# Designing a minibinder for a FadR family regulator

The target is a DNA-binding FadR family transcriptional regulator from Actinomycetes.

Target sequence: MKTADRALRGILQRIADGTYPIKAELPPESDIAAELGMSRLSVREAMRELIADGVIAAKQGRRHRIAPTIHWSVRSRELATTVAALEGGSQRLVDELLEARQVLEVEICRLAATRITDEQLEQMQQQVDIMESTRDSLDEADIAANVAADLVFHQVIVDAARNRFLATGMRPLADMLFAVREQTSRSAEVRTDALHHHRQILAALTDRDPGAAADAMAAHMDQTMEASHGLSLS

Starting binder sequence: SMTKREIIENYLEKAKPVRDRLLAAKQRAHDHDHDHDHDEAERRKINEEIASLLLELGEILSDFRDQVLEHLKNQ

Predicted starting complex, target first:
């Protein structure tokens, strides 16, 4: 449910605004619960998650401390937002996120080239058709349809690679990647450039050429990274 | 199960008021930064509002993503 999520957000908000400073000791769990107006169980669950993500350093015999952000496993929207607030913007974080995406999706696309089914290729063609039909539109529903088509296009490739560990590696990045995609795709110019690259990827996968597929995905990732530099951060 | 059109419409309906509030809060932050009598406590409140709205928008986007992927699985 959402109770532990509310405690997590409350703690992260206090970190973001300096109430709980980086490298400082945290109050005991009972005091945090009182401060947030939440149950101790919810706070304990939030603390466990923050410890697992490296946000909180737990040391035996001492109060928990907020770790420097370099040690955080930033794999959720909540953590990404907190880091962006502490760093005065999200550009560095977005650059790192897209670099990680490139490493994973280029190789995912290479694997997909010899494993993709004709049904999956047809599904991808349907998404390209939607992206083309919405390419130049300023209508919010068409932009949302374009973003959804982009999401499905890339998800079919992940599925086609048939590697559960690569799919798992992408999962914690998914919300942040979708947020970046939604933001960049609001530009008709970015949608047009992306469509060109989507067509190249689909052509390479249709030819079942792993090298061409990897190269086309890498080019698309470069275009995506360049598009992120020109847009407003968070 | 929702149709693709219903998924998009639900997303837009939830996202628009949050985006409007976010734009207004960012404008207030900009106007405050150009005010000769800078008030640090007021700026902090604006920052907290912006952060809260960004998280709310992020949740709406996450729901949109999940619904799109669920629709794909059901095809």
């Amino acid at each position: 449910m959402k109770t532990a999520d509310r405690a997590l957000r409350g703690i992260l908000q206090r970190i973001a605004d300096g109430t709980y400073p980086i490298k400082a000791e945290l109050p005991p769990e009972s005091d945090i619960a009182a401060e947030l107006g939440m149950s101790r169980l919810s706070v304990r669950e939030a603390m466990r998650e923050l410890i697992a993500d490296g946000v909180i350093a737990a040391k035996q015999g001492r109060r928990h401390r907020i770790a420097p952000t370099i040690h955080w496993s930033v794999r959720s929207r909540e953590l990404a937002t907190t880091v962006a607030a502490l760093e005065g913007g999200s550009q560095r974080l977005v650059d790192e996120l897209l670099e990680a995406r490139q490493v994973l999706e280029v190789e995912i696309c290479r694997l997909a080239a010899t494993r993709i089914t004709d049904e999956q290729l047809e599904q991808m063609q349907q998404q390209v058709d939607i992206m083309e039909s919405t390419r130049d539109s300023l209508d919010e529903a068409d932009i949302a349809a374009n973003v959804a088509a982009d999401l499905v296009f890339h998800q079919v490739i992940v599925d086609a690679a048939r590697n559960r560990f690569l799919a798992t590696g992408m999962r914690p990045l998914a919300d942040m990647l979708f947020a970046v995609r939604e933001q960049t795709s609001r530009s008709a110019e970015v949608r047009t450039d992306a469509l060109h690259h989507h067509r190249q990827i689909l052509a390479a996968l249709t030819d079942r050429d792993p090298g061409a597929a990897a190269d086309a995905m890498a080019a698309h990732m470069d275009q995506t990274m360049e598009a992120s530099h020109g847009l407003s951060l968070s | 199960s929702m149709t693709k059109r219903e998924i998009i419409e639900n997303y837009l309906e939830k996202a628009k008021p949050v985006r409007d509030r976010l734009l207004a809060a960012k404008q207030r932050a900009h106007d405050h930064d150009h005010d000769h009598d800078h008030d640090e406590a007021e700026r902090r409140k604006i920052n907290e509002e912006i952060a809260s709205l960004l998280l709310e928008l992020g949740e709406i986007l996450s729901d949109f993503r999940d619904q799109v992927l669920e629709h794909l699985k059901n095809q």

All structures and outcomes here are computed by a structural model, so the effects are plausible predictions that no experiment has verified.

## Mutant 1: Y11E, R19W, L61I, L69F

With Y11E, R19W, L61I and L69F, predicted binding is greatly reduced. In the starting binder, Y11 hydrogen-bonds to target E182, and R19 forms a salt bridge with the same glutamate. Binder L61 rests against target F178, A179 and E182, and L69 against target L151 and Q155.

The mutant cannot be placed reliably, so its contacts are unknown. Removing a positive charge and adding a negative one near target E182 may be costly, but no swap is tested alone. The starting design remains the running best.

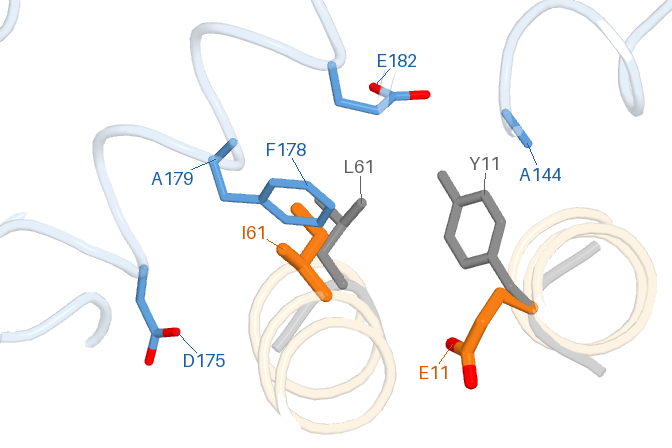
L61I and Y11E laid onto the earlier pose near target A144, F178, A179 and E182, with old side chains gray, new ones orange and target residues blue. Dashes in these pictures mark polar contacts in a single prediction; only those that persist from model to model count as bonds in the text.

## Mutant 2: E56D

The E56D mutant is expected to be a stronger binder. On the binder's second helix, E56 has no lasting partner, whereas D56 forms a salt bridge with target R77. Aspartate keeps the charge on a shorter, less flexible side chain, which may hold it better against the arginine.

The pose also shifts. Binder R19 gains a salt bridge with target E140, and L22 meets target Q183, while Y11 loses its hydrogen bond to target E182. The benefit may therefore extend beyond position 56. E56D is carried forward in the new running best.

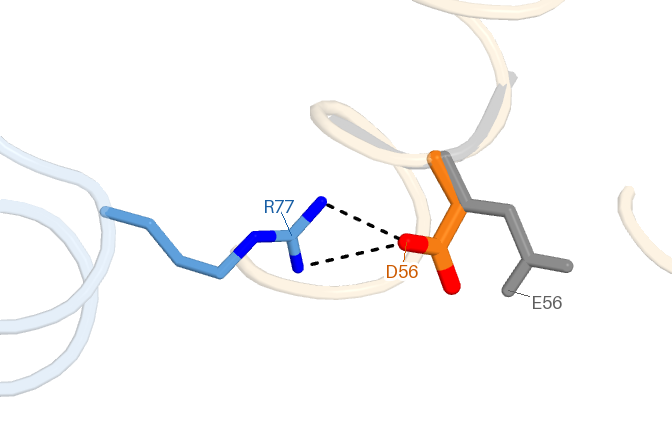
E56D beside target R77, with the old binder laid onto the new pose.

## Mutant 3: E48D, D56P, G58R, L61G

Combining E48D, D56P, G58R and L61G gives a design predicted to bind far worse. Binder position 48 loses touch with target A85, and P56 gives up the salt bridge to target R77. The new R58 lies against that arginine, while G61 only grazes target F178, where leucine packed.

Proline and glycine also tend to destabilize helices, so both shape and contacts may suffer. None of these swaps is kept.

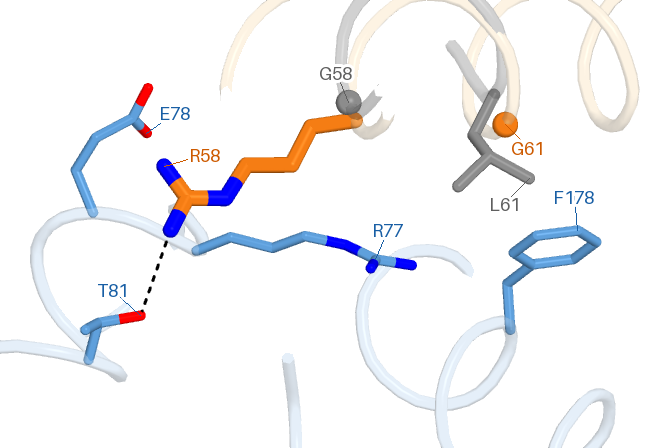
G58R and L61G near target R77, E78, T81 and F178, with the old binder laid onto the new pose.

## Mutant 4: R19Y, R44S, L57I, R65E

The mutant carrying R19Y, R44S, L57I and R65E ranks much lower and adopts a different pose. Binder Y19 hydrogen-bonds to target E182 but cannot replace the arginine's salt bridges. S44 loses contact with target D17 and A85, and I57 with target A179.

Binder E65 pairs with target R77, but loses the hydrogen bond to target Q155 and sits near the negative target D175. A new salt bridge need not make up for a rearranged interface. The running best stands.

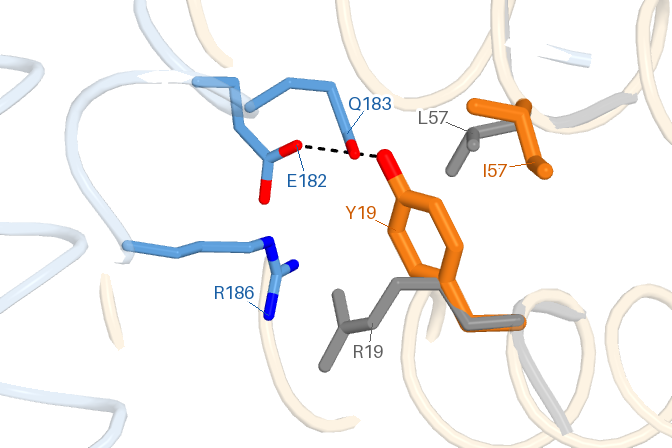
R19Y and L57I near target E182, Q183 and R186, with the old binder laid onto the new pose.

## Mutant 5: L72W

L72W underperforms in silico. Near the end of the binder's second helix, leucine touches target V152, and tryptophan extends this patch to target Q123, Q155 and V156.

However, the pose shifts, separating binder R19 from target E140 and R186, and binder L22 from target Q183. The large ring may gain local packing at the expense of the fit elsewhere. L72 stays.

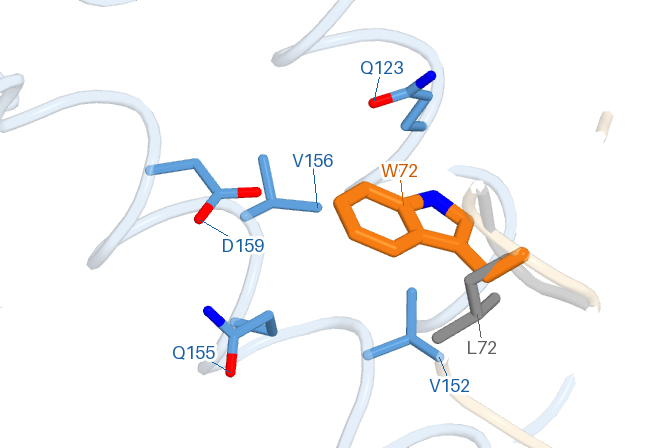
L72W among target Q123, V152, Q155 and V156, with the old binder laid onto the new pose.

## Mutant 6: L57F

Predicted binding is reduced by L57F. Binder L57 packs against the small target A179, whereas phenylalanine loses that contact and only brushes target E182. The binder moves, and its first helix loses packing against target Q183 and R186.

Both side chains are hydrophobic, so shape is the likely issue. Leucine is retained.

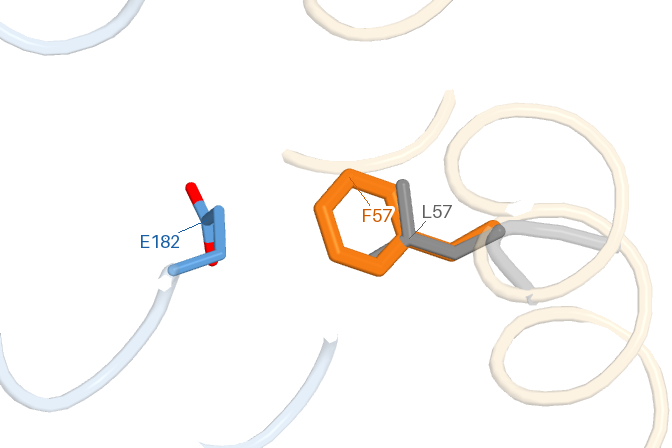
L57F beside target E182, with the old binder laid onto the new pose.

## Mutant 7: E59D

E59D leaves predicted binding essentially unchanged. Binder E59 makes only marginal contact with target R77 and D175. The shorter D59 sits near the like-charged D175 and gains no salt bridge here.

The same chemical change that helps at position 56 thus does little at 59, and the running best keeps E59.

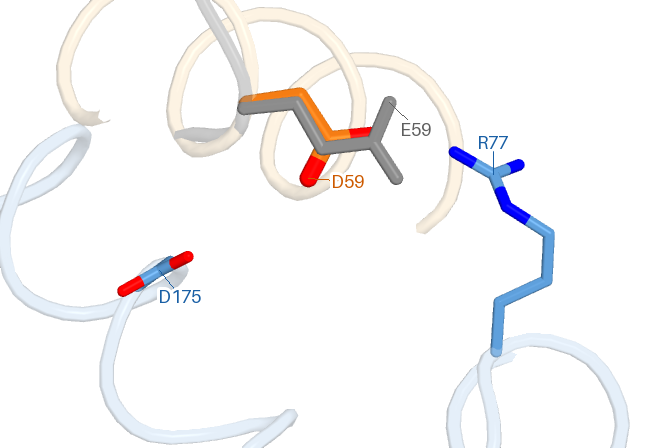
E59D near target R77 and D175.

## Mutant 8: R65M

With R65M, the design is expected to be a much weaker binder. Binder R65 packs against target L151 and F178 and hydrogen-bonds to target Q155. Methionine preserves that packing and adds target A174 and D175, but the hydrogen bond disappears and the pose shifts.

Arginine appears useful because it combines a long nonpolar stem with a polar tip, even with the positive target R171 nearby. R65 stays.

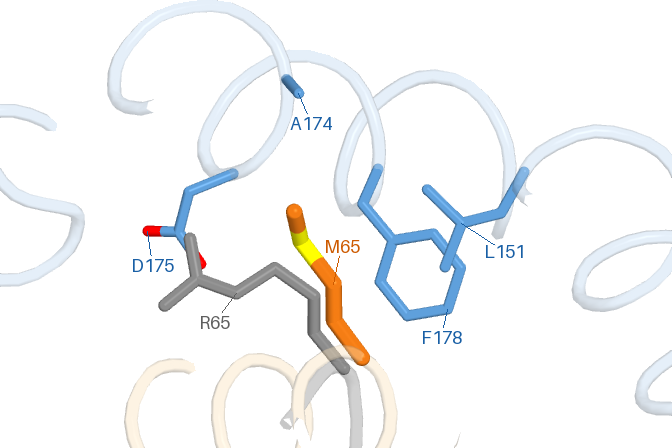
R65M among target L151, A174, D175 and F178, with the old binder laid onto the new pose.

## Mutant 9: L55W

The L55W mutant ranks about level with the running best. Binder L55 touches target R77 and M176, while tryptophan spreads over target R75, S76, R77 and A80 and leaves M176.

Elsewhere, gains and losses may cancel: binder L57 reaches target Q183, for example, but L54 loses target A179. Position 55 evidently has room for a ring, though this swap is not adopted.

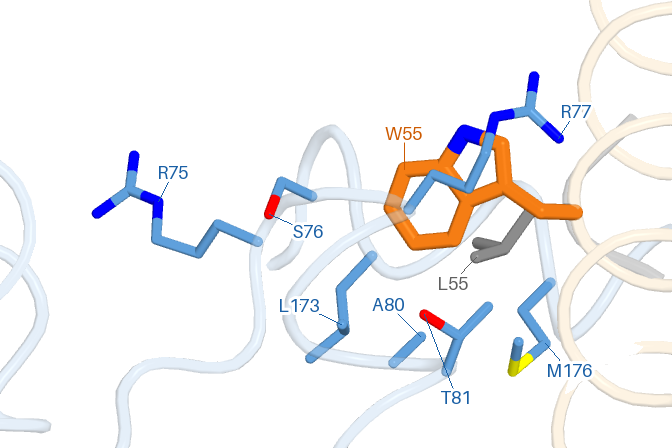
L55W near target R75, S76, R77, A80 and M176.

## Mutant 10: L12N, N47K, E48R, A51E

Together, L12N, N47K, E48R and A51E sharply reduce predicted binding. Binder N12 hydrogen-bonds to the backbone of target E140, but loses leucine's packing on target A141 and A144. K47 leaves the target loop at G88 and G89, and R48 leaves target A85. Binder E51 exchanges alanine's contact with target T81 for a hydrogen bond to target S90.

The new polar contacts probably cannot repay the lost packing. The running best is unchanged.

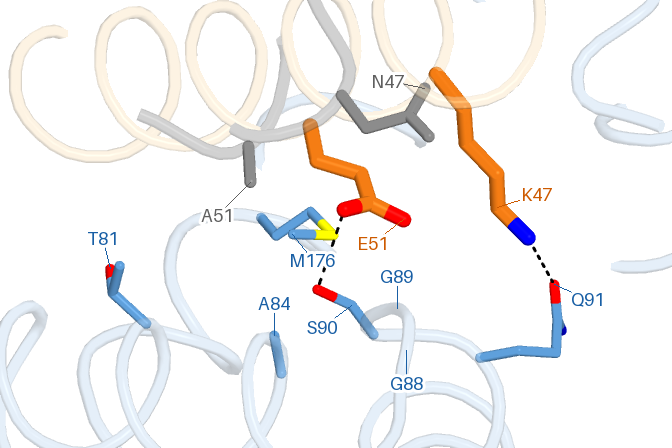
A51E and N47K near target T81, A84, G88, G89 and S90.

## Mutant 11: L12Y, N47T, L54M, E59Y

The set L12Y, N47T, L54M and E59Y underperforms by a wide margin in silico. Binder Y12 keeps target E140 and A141 but loses A144, and T47 no longer rests on target G88 and G89. M54 gives up leucine's contacts with target M176, A179 and L233.

Binder Y59 does hydrogen-bond to target E78 in the shifted pose. Lost packing is again a plausible cause, although no single swap can be blamed, and all are dropped.

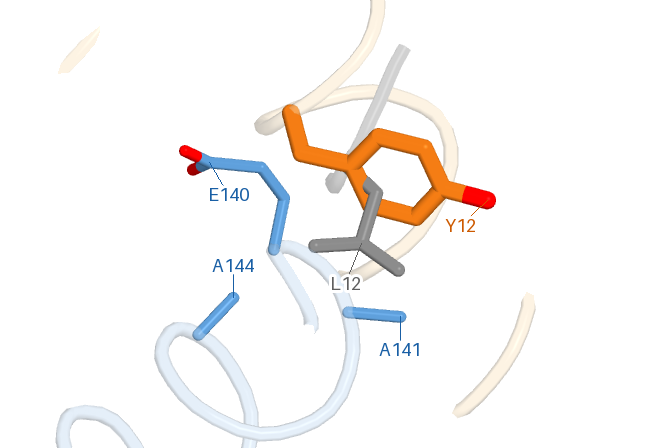
L12Y beside target E140, A141 and A144.

## Mutant 12: R19Y, L55W, G58K, F64H

Predicted binding falls steeply with R19Y, L55W, G58K and F64H. Binder Y19 touches target Q183 and R186, but the salt bridges to target E140 and E182 are gone. W55 again covers the surface around target R77, and K58 fills space beside target D175 and M176. H64 only skims target A148, where phenylalanine packed on both A144 and A148.

Since L55W alone is neutral, suspicion falls on the other swaps or their combination. The running best holds.

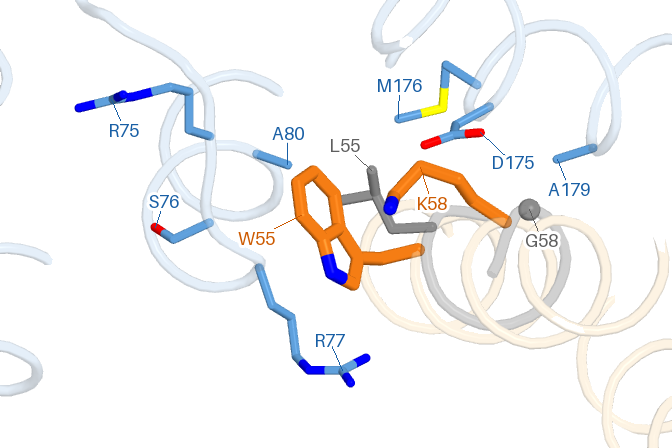
L55W and G58K near target R75, R77, A80, D175 and M176.

## Mutant 13: L57I

On its own, L57I is predicted to bind worse. Binder I57 keeps leucine's contact with target A179 and adds E182, so the local contacts do not explain the decline.

Elsewhere, binder L54 loses target M176, and R65 loses its hydrogen bond to target Q155. Isoleucine branches close to the backbone and may disturb how the helix sits. As with L57F, the result suggests a preference for leucine's shape, and L57 stays.

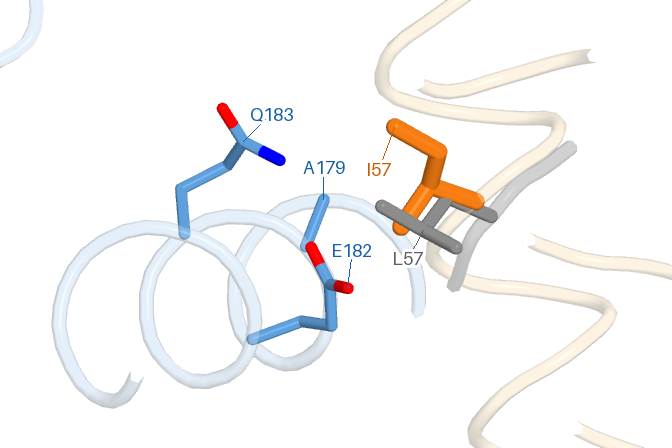
L57I near target A179, E182 and Q183.

## Mutant 14: S52E, L55F, E59D, F64L

The mutant with S52E, L55F, E59D and F64L outperforms the running best in silico. Binder F55 keeps leucine's contacts with target R77 and M176 and adds A80, T81 and L173, a largely nonpolar patch that suits a phenyl ring. E52 keeps a backbone hydrogen bond with target R77 and trades serine's other bond to it for packing on target T81.

Binder D59 now forms a salt bridge with target R77, though it remains near target D175. The smaller L64 keeps target A148 and loses A144, which binder I8 picks up.

E59D alone is neutral, so any benefit from it seems to depend on its neighbours, and the other swaps are not tested singly. All four enter the new running best.

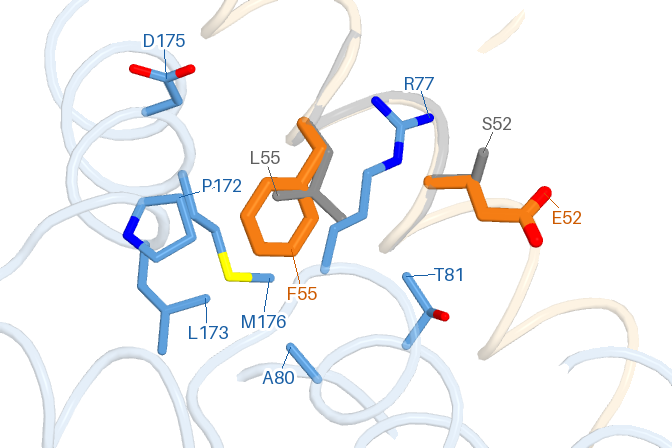
L55F and S52E near target R77, A80, T81, L173 and M176.

## Mutant 15: R19Q, E52Q, F55L, R65L

R19Q, E52Q, F55L and R65L yield what is expected to be a far weaker binder. Binder Q19 replaces the salt bridge to target E182 with hydrogen bonds to E182 and Q183. Q52 has no stable partner, and L55 touches only target R77 and E78, abandoning the nonpolar patch.

Binder L65 still packs on target L151, V152 and F178 but, like methionine, cannot hydrogen-bond to target Q155. Any of these losses could contribute, and none of the swaps is kept.

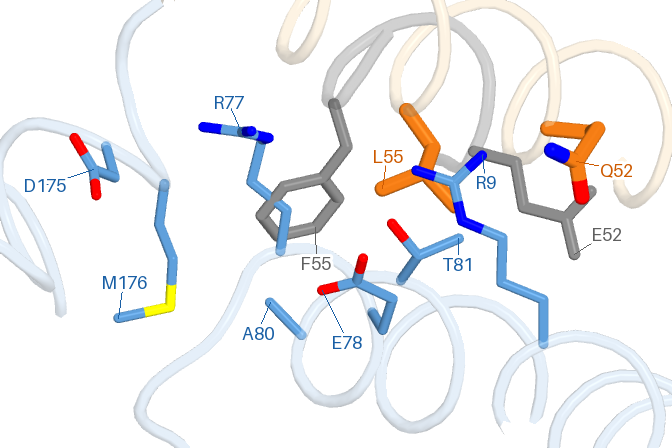
F55L and E52Q near target R77, E78, A80, T81 and M176.

## Mutant 16: I8F

I8F makes no appreciable difference to predicted binding. On the binder's first helix, I8 lies over target A141, A144 and A145, while phenylalanine covers A144, A145 and A148. This alanine-rich surface seems to accept either hydrophobic shape, and I8 is retained.

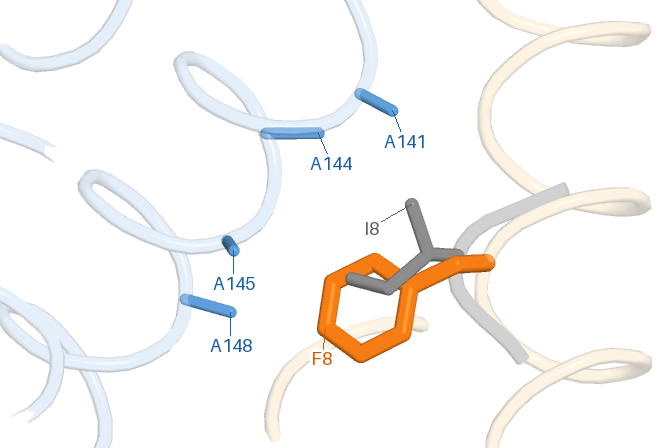
I8F against target A141, A144, A145 and A148.

## The final design

The overall best is mutant 14, which carries S52E, L55F, E56D, E59D and F64L relative to the start. It is predicted to bind far better than the starting design, and its interface is modelled with confidence.

Final binder sequence: SMTKREIIENYLEKAKPVRDRLLAAKQRAHDHDHDHDHDEAERRKINEEIAELLFDLGDILSDLRDQVLEHLKNQ

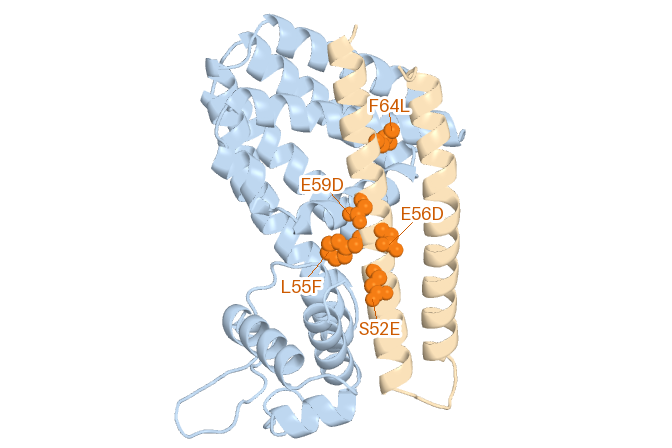
The whole final complex, with the target pale blue, the binder pale orange and side chains that differ from the start as orange spheres.

## What this target wants from a binder

Around target R77, the predictions favor short acidic side chains: binder D56 has direct support, while D59 is supported only in combination. Next to them, the best design places binder F55 on the patch formed by target A80, T81, L173 and M176, with E52 also touching T81.

Nonpolar packing carries much of the remaining modelled interface. Binder L54, L57 and L61 cover target M176, A179 and F178, and position 57 prefers leucine to isoleucine or phenylalanine. Binder I8, L12 and L64 cover the target's alanines from A141 to A148.

The predictions also favor arginine at binder position 65, where it packs on target L151 and F178 and hydrogen-bonds to Q155. Binder R19, paired with target E182, looks worth keeping, although it is only ever replaced alongside other swaps.

They disfavor tryptophan at binder position 72 and, less certainly, helix-breaking residues at 56 and 61 or polar replacements at 12 and 64. Extra contacts at one position are not enough, so each swap is best judged by its predicted effect on the whole interface.